The target is a NIPSNAP domain-containing protein from Bacillales.

Target sequence: MLYELRIYTIYEGRMDAIQDRFKEHTFRIFTRLGMKVVNFWIDATGQNKLYYVMEFKDMEQRQRLWEQFKNDIEWIQVKRNSEENGGLIVEKIDEYFMNHAEFFRLEN

Starting nanobody, numbered sequentially along the chain: QLQLVESGGGLVQAGGSMRLSCAASGTINGYDMGWHRQAPGKQRELVAKIQFDADEYDDSVKGRFTISRDNTKNTVYLQMNSLKVEDTAVYYCAAALLLDKKKVYWGQGTQVTVSS

Modelled complex:
């Protein structure tokens, strides 16, 4: 399994907009496209950042599913609608690719 | 190993438009694709970077420049509108390998000159 950590830096004043977009639309679109979110966090230190991890079979699947997401008609409309009055939401995204650490187990 | 060739540069009047193209020698899947520029006597700077859910832009070009790609042609574009004299630079296409971001492939660059 390939894991991708995504770190979004959000424009000032847009943290509620990004959270609403994920909650009301993006997670459902991810599920519909077979894109699995492992966990999701909001920055605890007052920075305009959020963090989430996605799970993929491999890099080929990661590329294919993200391309499907980018071209998804519902996503295109959701993104446009979310940015039409308040402007851009996401300033940048940092990505890190990770393997499961075999020594680590959360539960029995 | 990935080769990148930029085209579309040249001389343009301030306020004009220009589209740069970056043709890759193979699939651009697996790479972060972007445009950088270097003005005379300055460091090379990020201009735009393609993301799946949000493209990244330098503040000086937001609303004027648009990055896009055509996966069927392995080509990345930079549409530059409302050009200013300060946009004068050599523009470079860059491909950073997603699994090893220290490996960056660069094109040879294309000159953009904006005259007043």
């Amino acid at each position: 399994m390939l894991y991708e950590l995504r770190i979004y830096t959000i424009y000032e004043g847009r943290m509620d907009a990004i959270q609403d977009r994920f909650k009301e639309h993006t997670f459902r679109i991810f599920t519909r496209l077979g894109m699995k979110v492992v966990n999701f966090w909001i920055d605890a230190t007052g920075q305009n950042k959020l963090y989430y991890v996605m799970e993929f079979k491999d890099m080929e699947q990661r590329q294919r599913l993200w391309e499907q997401f980018k071209n998804d008609i519902e996503w295109i409309q959701v993104k446009r609608n979310s940015e039409e009055n308040g402007g851009l939401i996401v300033e940048k995204i940092d990505e890190y690719f990770m393997n499961h650490a075999e020594f680590f187990r959360l539960e029995n | 190993q990935l080769q990148l060739v930029e085209s579309g540069g040249g001389l343009v009047q301030a306020g004009g438009s220009m589209r740069l193209s970056c043709a890759a020698s193979g699939t651009i899947n697996g790479y972060d694709m972007g445009w950088h520029r270097q003005a005379p006597g300055k460091q090379r700077e990020l201009v735009a970077k393609i993301q799946f859910d949000a493209d990244e832009y330098d503040d000086s070009v937001k609303g004027r420049f648009t990055i896009s790609r055509d996966n069927t042609k392995n080509t990345v574009y930079l549409q530059m509108n409302s050009l200013k004299v300060e946009d004068t630079a050599v523009y470079y296409c860059a491909a950073a390998l997603l699994l090893d971001k220290k490996k960056v492939y660069w094109g040879q660059g294309t000159q953009v000159t904006v005259s007043s």

All structures and effects on binding below are a prediction model's presumably reasonable guesses, and none has been measured.

Q: What does A to Y at position 96, in the binder's CDR3, do?

A: The variant is predicted to bind worse. The alanine has no stable contact with the target, and with the bulky tyrosine the binder cannot be placed reliably, so the cause is unclear. The starting design remains the parent.

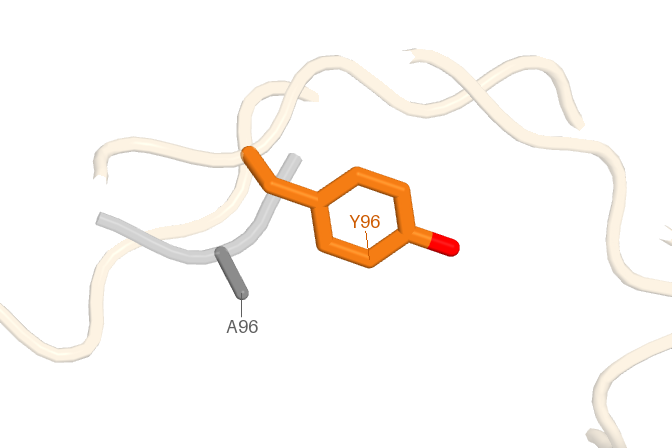
A to Y at position 96, old side chain gray and new orange, with no target residue (blue in other close-ups) near enough to draw. In every panel, a dashed line is a polar contact in that particular model; a bond that most other predictions lack is treated as absent in the text.

Q: How does the binder fare with D to N at position 32 in CDR1 and Q to G at position 51 in CDR2?

A: This is a predicted gain, and it becomes the parent. Binder D32 sat near the target's E95, acid against acid, whereas the neutral asparagine hydrogen-bonds to it. Position 51 trades a hydrogen bond to the backbone of target I93 for one from its own backbone to target K70. Binder D53 also settles against target W66 and F69, and binder D55 forms a salt bridge with target K70. Reduced repulsion and a more flexible loop may both contribute.

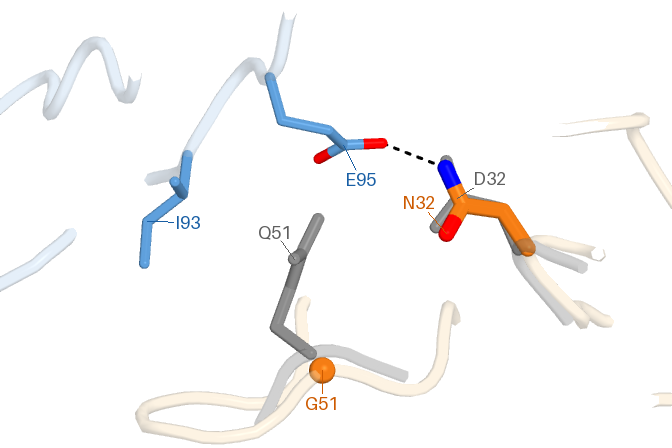
D to N at position 32 and Q to G at position 51, with target I93 and E95.

Q: What about K to S at position 102 in CDR3?

A: The mutation is predicted to be helpful and is kept. Neither residue touches the target consistently, so the contacts do not explain the gain.

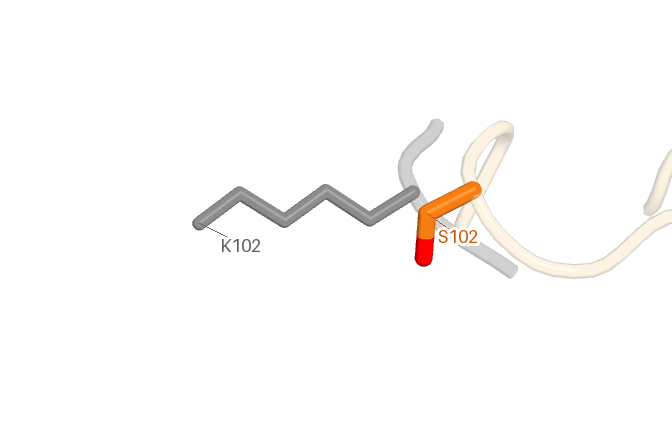
K to S at position 102, with no target residue close enough to draw.

Q: What if A to Y at position 96 is paired with L to P at position 97?

A: The pair is superior by the score and is carried forward. Neither position holds a contact before or after. Elsewhere, the backbone of binder N29 gains a hydrogen bond to target Q63, binder F52 moves from target W66 and K70 onto Q63, and binder D53 loses its hydrogen bond to target Y8. Proline may reshape CDR3 to accommodate the tyrosine, but the parent has also changed since tyrosine was tried alone.

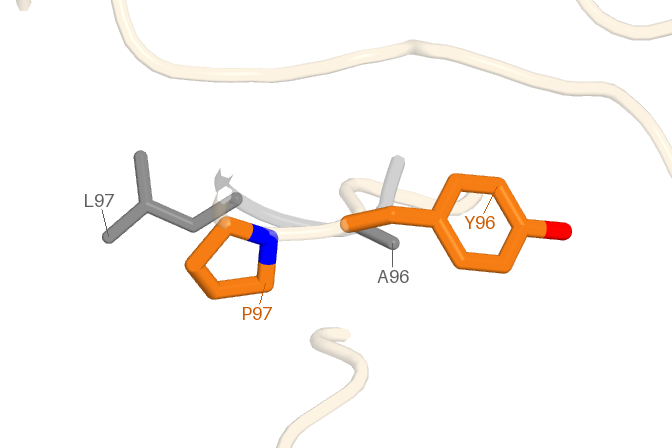
A to Y at position 96 and L to P at position 97, with no target residue in range.

Q: What follows from G to N at position 30 in CDR1 with D to Q at position 55 in CDR2?

A: The variant is inferior by the score and is dropped. Position 30 goes from grazing target Q63 to hydrogen-bonding with it. Position 55 loses its salt bridge to target K70 and, in a shifted pose, meets target Y11, L88 and V90. The backbone hydrogen bonds of binder N29 and G51 also disappear. The charge pair may have been holding CDR2 in place.

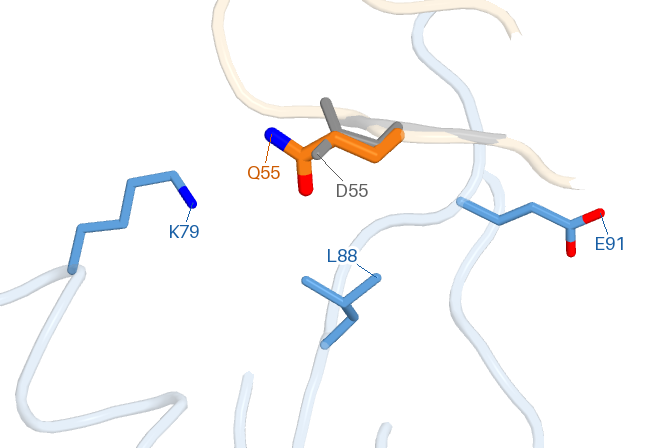
D to Q at position 55, the old binder laid onto the new pose, with target K79, L88 and E91.

Q: Does L to F at position 99 in CDR3 make a difference?

A: It is predicted to be harmless but brings no gain, so leucine stays. Both side chains rest on target M59 and F97, a hydrophobic patch that seems to accept either shape here.

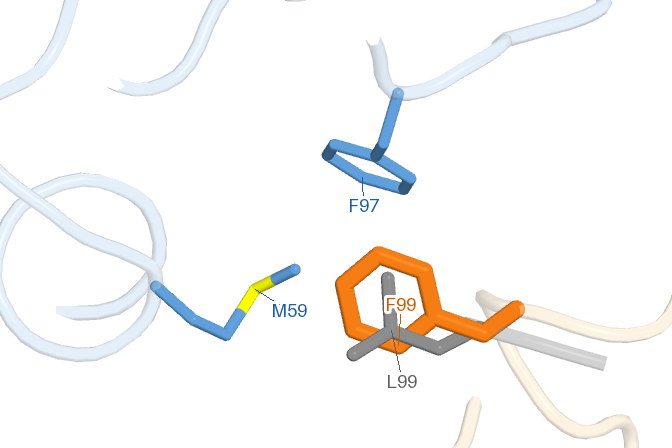
L to F at position 99, with target M59 and F97.

Q: How do L to V at position 98 and K to R at position 101, both in CDR3, compare with the parent?

A: They bring a large predicted loss and are discarded. In the parent, L98 lies against target M59 and F97, while K101 holds target E95 by a salt bridge and a hydrogen bond to its backbone. Valine is shorter and arginine has a broader charged tip, but without a trustworthy pose their effects cannot be traced.

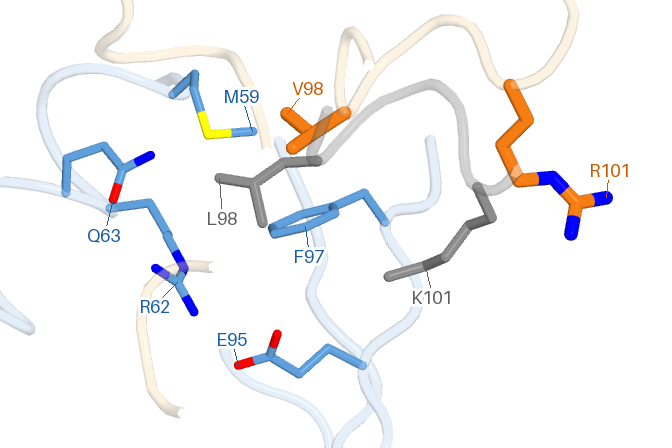
L to V at position 98 and K to R at position 101, with target M59, R62, Q63, E95 and F97.

Q: What happens with F to W at position 52 in CDR2 and L to I at position 98?

A: The variant is predicted to bind far worse, and the parent stands. Binder F52 lay against target Q63 and E67, with a backbone-to-backbone hydrogen bond to the latter. The larger tryptophan lies against target W66 and E67 without that bond. Isoleucine keeps target F97 but loses M59, and the salt bridges of binder D55 and K101 both break. Shape seems to matter beyond hydrophobicity, though either mutation could be responsible.

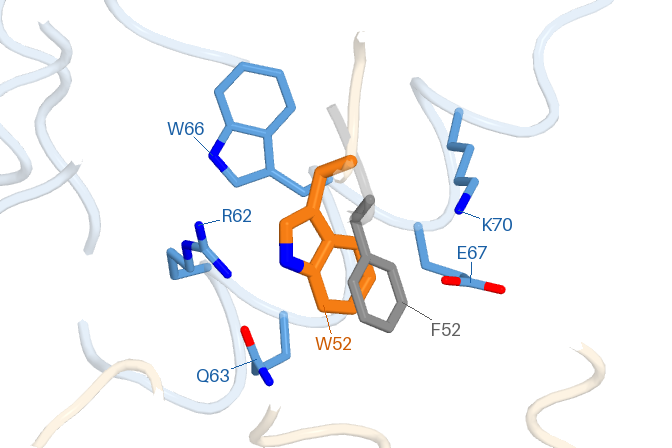
F to W at position 52, the old binder laid onto the new pose, with target R62, Q63, W66, E67 and K70.

Q: And F to Y at position 52 with D to R at position 53?

A: Far inferior by the score, this variant is set aside. No dependable pose emerges. Binder D53 had formed a salt bridge with target R6 and leaned on W66, so an arginine there would plausibly be repelled. The tyrosine's added hydroxyl may also contribute.

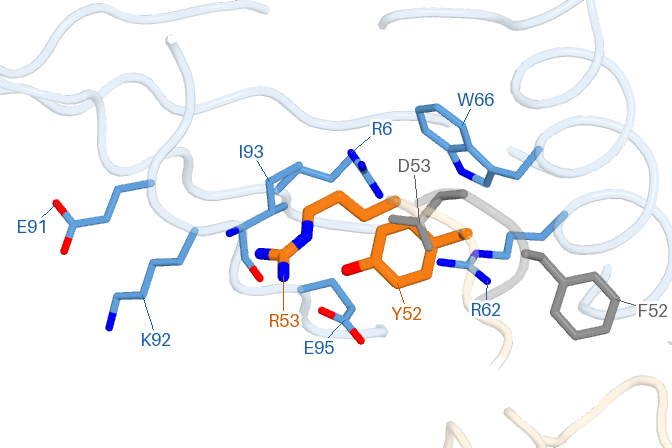
F to Y at position 52 and D to R at position 53, with target residues including R6, R62, W66 and E95.

Q: What does K to R at position 101 do alone?

A: It is predicted to diminish binding sharply, so lysine stays. Arginine keeps the hydrogen bond to the backbone of target E95 and rests against target Y96, but the salt bridge is gone, as is the bond from binder G51 to target K70. Positive charge alone appears insufficient. This mutation could also account for the earlier loss alongside valine at position 98.

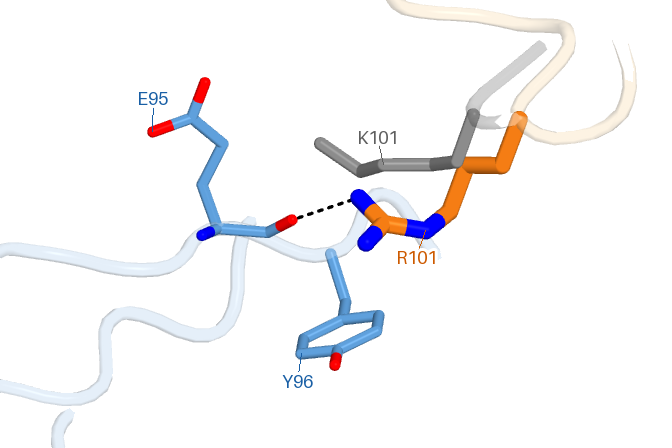
K to R at position 101, with target E95 and Y96.

Q: What does G to N at position 30 do alone?

A: It is predicted to boost binding and joins the parent. Glycine only brushed target Q63, and asparagine brushes both M59 and Q63, too little to explain the gain. The result does point to glutamine at position 55 as the likely liability in the earlier pair.

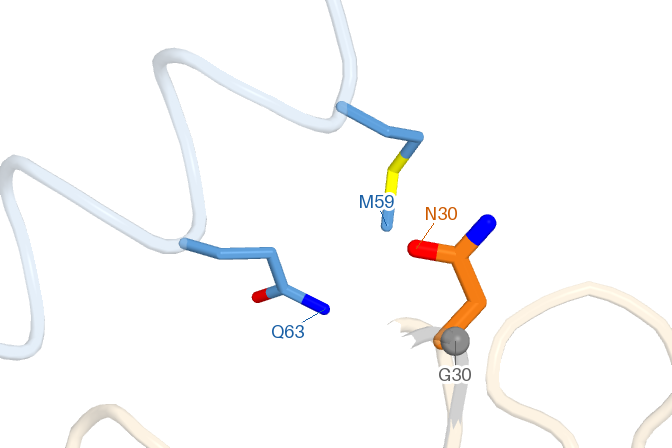
G to N at position 30, with target M59 and Q63.

Q: How does F to D at position 52 fare with K to R at position 101?

A: The predicted loss is large, and neither is kept. The pose changes, and the aspartate forms salt bridges with target R6, R62 and K70, but it leaves E67 and approaches the acidic E4 and E95. Binder R101 again lacks the salt bridge to target E95. Since that mutation was costly alone, the aspartate's share is uncertain.

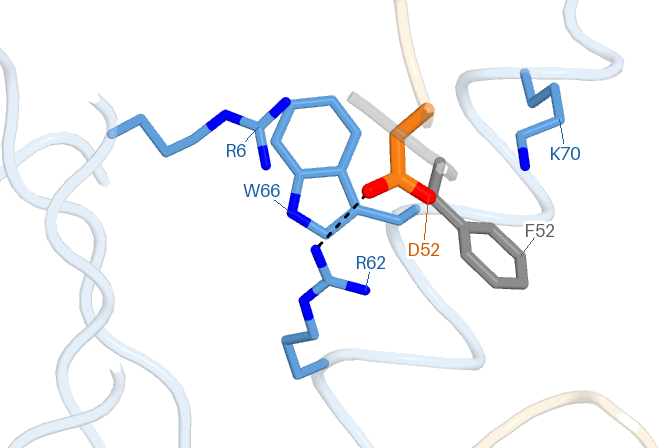
F to D at position 52, the old binder laid onto the new pose, with target R6, R62, W66 and K70.

Q: What comes of F to I at position 52 with L to W at position 98?

A: Together they are predicted to be very harmful and are rejected. Tryptophan extends beyond target M59 and F97 to R62 and Q63, while isoleucine sits on target W66 and K70 instead of Q63 and E67. The binder shifts, parting its G51 from target K70 and its D53 from target W66. The bulkier CDR3 residue or the missing CDR2 ring could be displacing it.

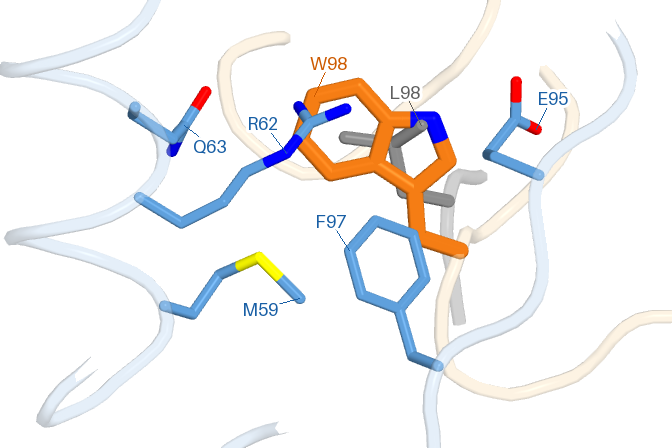
L to W at position 98, with target M59, R62, Q63, E95 and F97.

Q: What about N to Y at position 30 with F to Y at position 52?

A: This variant is predicted to bind worse and is not kept. Binder Y30 makes fuller contact with target M59 and Q63, but binder L98 loses its contact with that methionine. Binder Y52 retains target Q63 while losing E67, backbone hydrogen bond included. The new CDR1 contact apparently does not repay those losses.

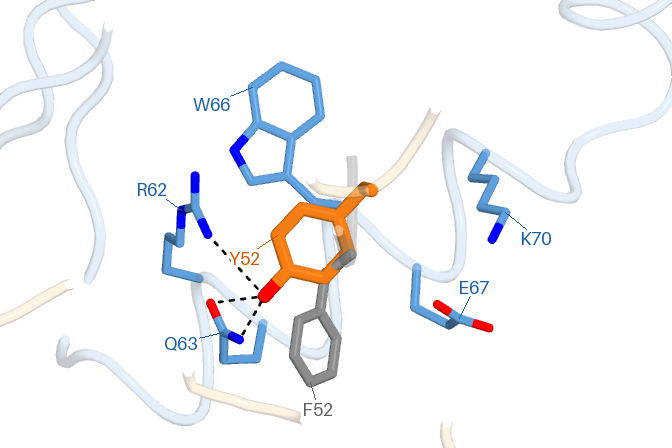
F to Y at position 52, with target R62, Q63, W66, E67 and K70.

Q: How does N to T at position 30 compare?

A: It is about level by the score, so asparagine stays. Threonine, also small and polar, skims the same target residues, M59 and Q63. Binder L98 loses target M59 while binder K101 gains target Y96, changes that may offset each other.

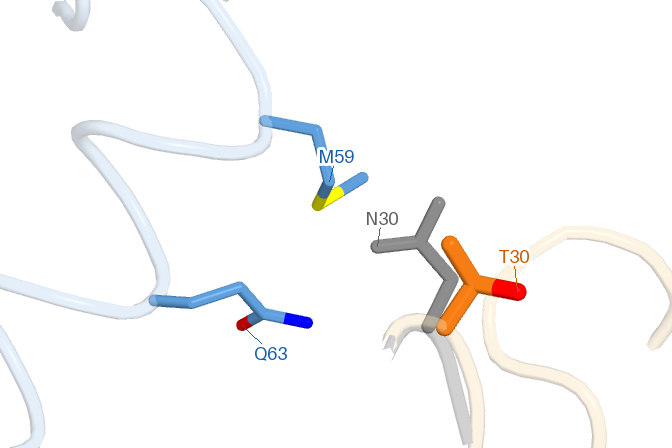
N to T at position 30, with target M59 and Q63.

Q: What is the effect of D to A at position 55?

A: It is predicted to diminish binding greatly, and aspartate is retained. Alanine cannot form the salt bridge to target K70 and only grazes target E91. Binder G51 and F52 lose their backbone hydrogen bonds, and binder D53 leaves target W66. Together with the glutamine variant, this suggests that the negative charge anchors CDR2.

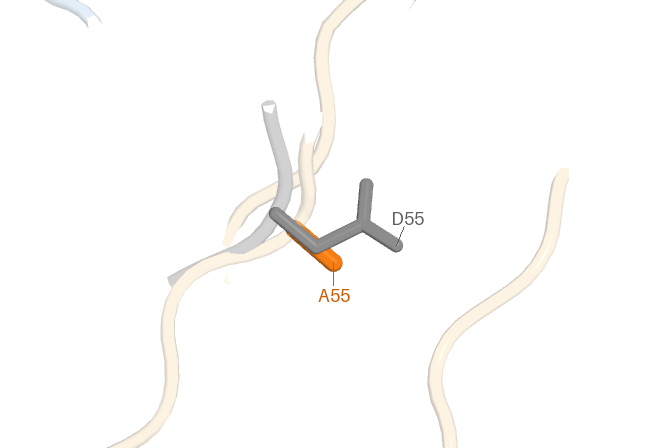
D to A at position 55, the old binder laid onto the new pose, with no target residue near enough to draw.

Q: What does K to V at position 101 do?

A: The variant is predicted to bind much worse and is discarded. Its placement is uncertain, but a short, nonpolar valine side chain can reproduce neither of lysine's bonds to target E95.

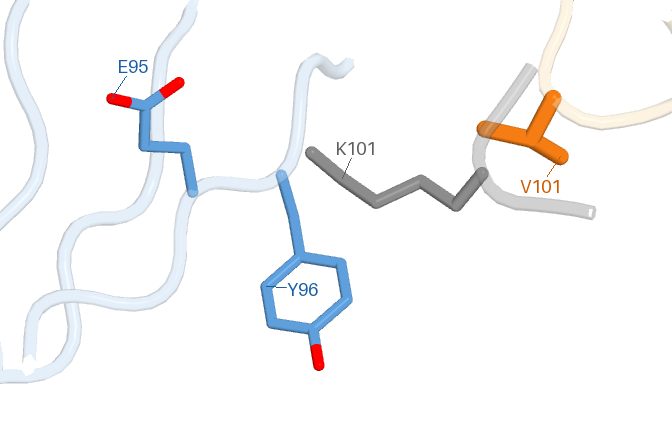
K to V at position 101, with target E95 and Y96.

The best design overall carries N30, N32, G51, Y96, P97 and S102. It is far superior to the start by the score, and its predicted interface is moderately confident.

Final sequence: QLQLVESGGGLVQAGGSMRLSCAASGTINNYNMGWHRQAPGKQRELVAKIGFDADEYDDSVKGRFTISRDNTKNTVYLQMNSLKVEDTAVYYCAAYPLLDKSKVYWGQGTQVTVSS

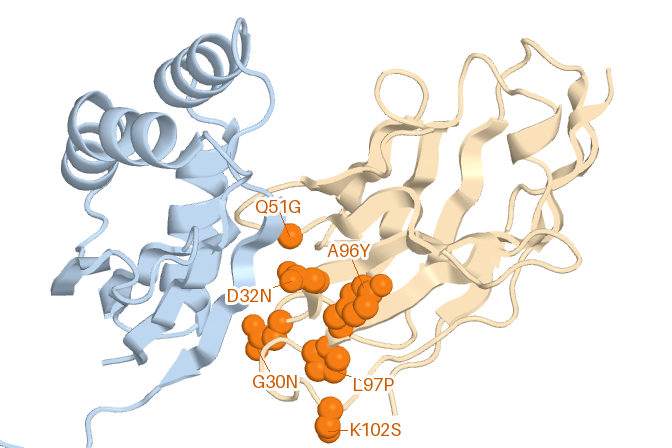
The final complex, target pale blue and binder pale orange, with side chains that differ from the start as orange spheres.

The predictions favor a binder with well-placed charges: lysine at position 101 for target E95, aspartate at 55 for target K70 and, on less direct evidence, aspartate at 53 for target R6. They also favor phenylalanine at 52 against the target's helical Q63 and E67, and leucine at 98 on target M59 and F97, although both positions were changed only in pairs. Leucine or phenylalanine serves at 99, beside target F97. At the edge, a small polar residue suits position 30, and neutral asparagine at 32 is favored together with glycine at 51.

They argue against neutralizing position 55, reversing the charge at 53, reshaping 52 and 98 together, or replacing the lysine at 101, even with arginine.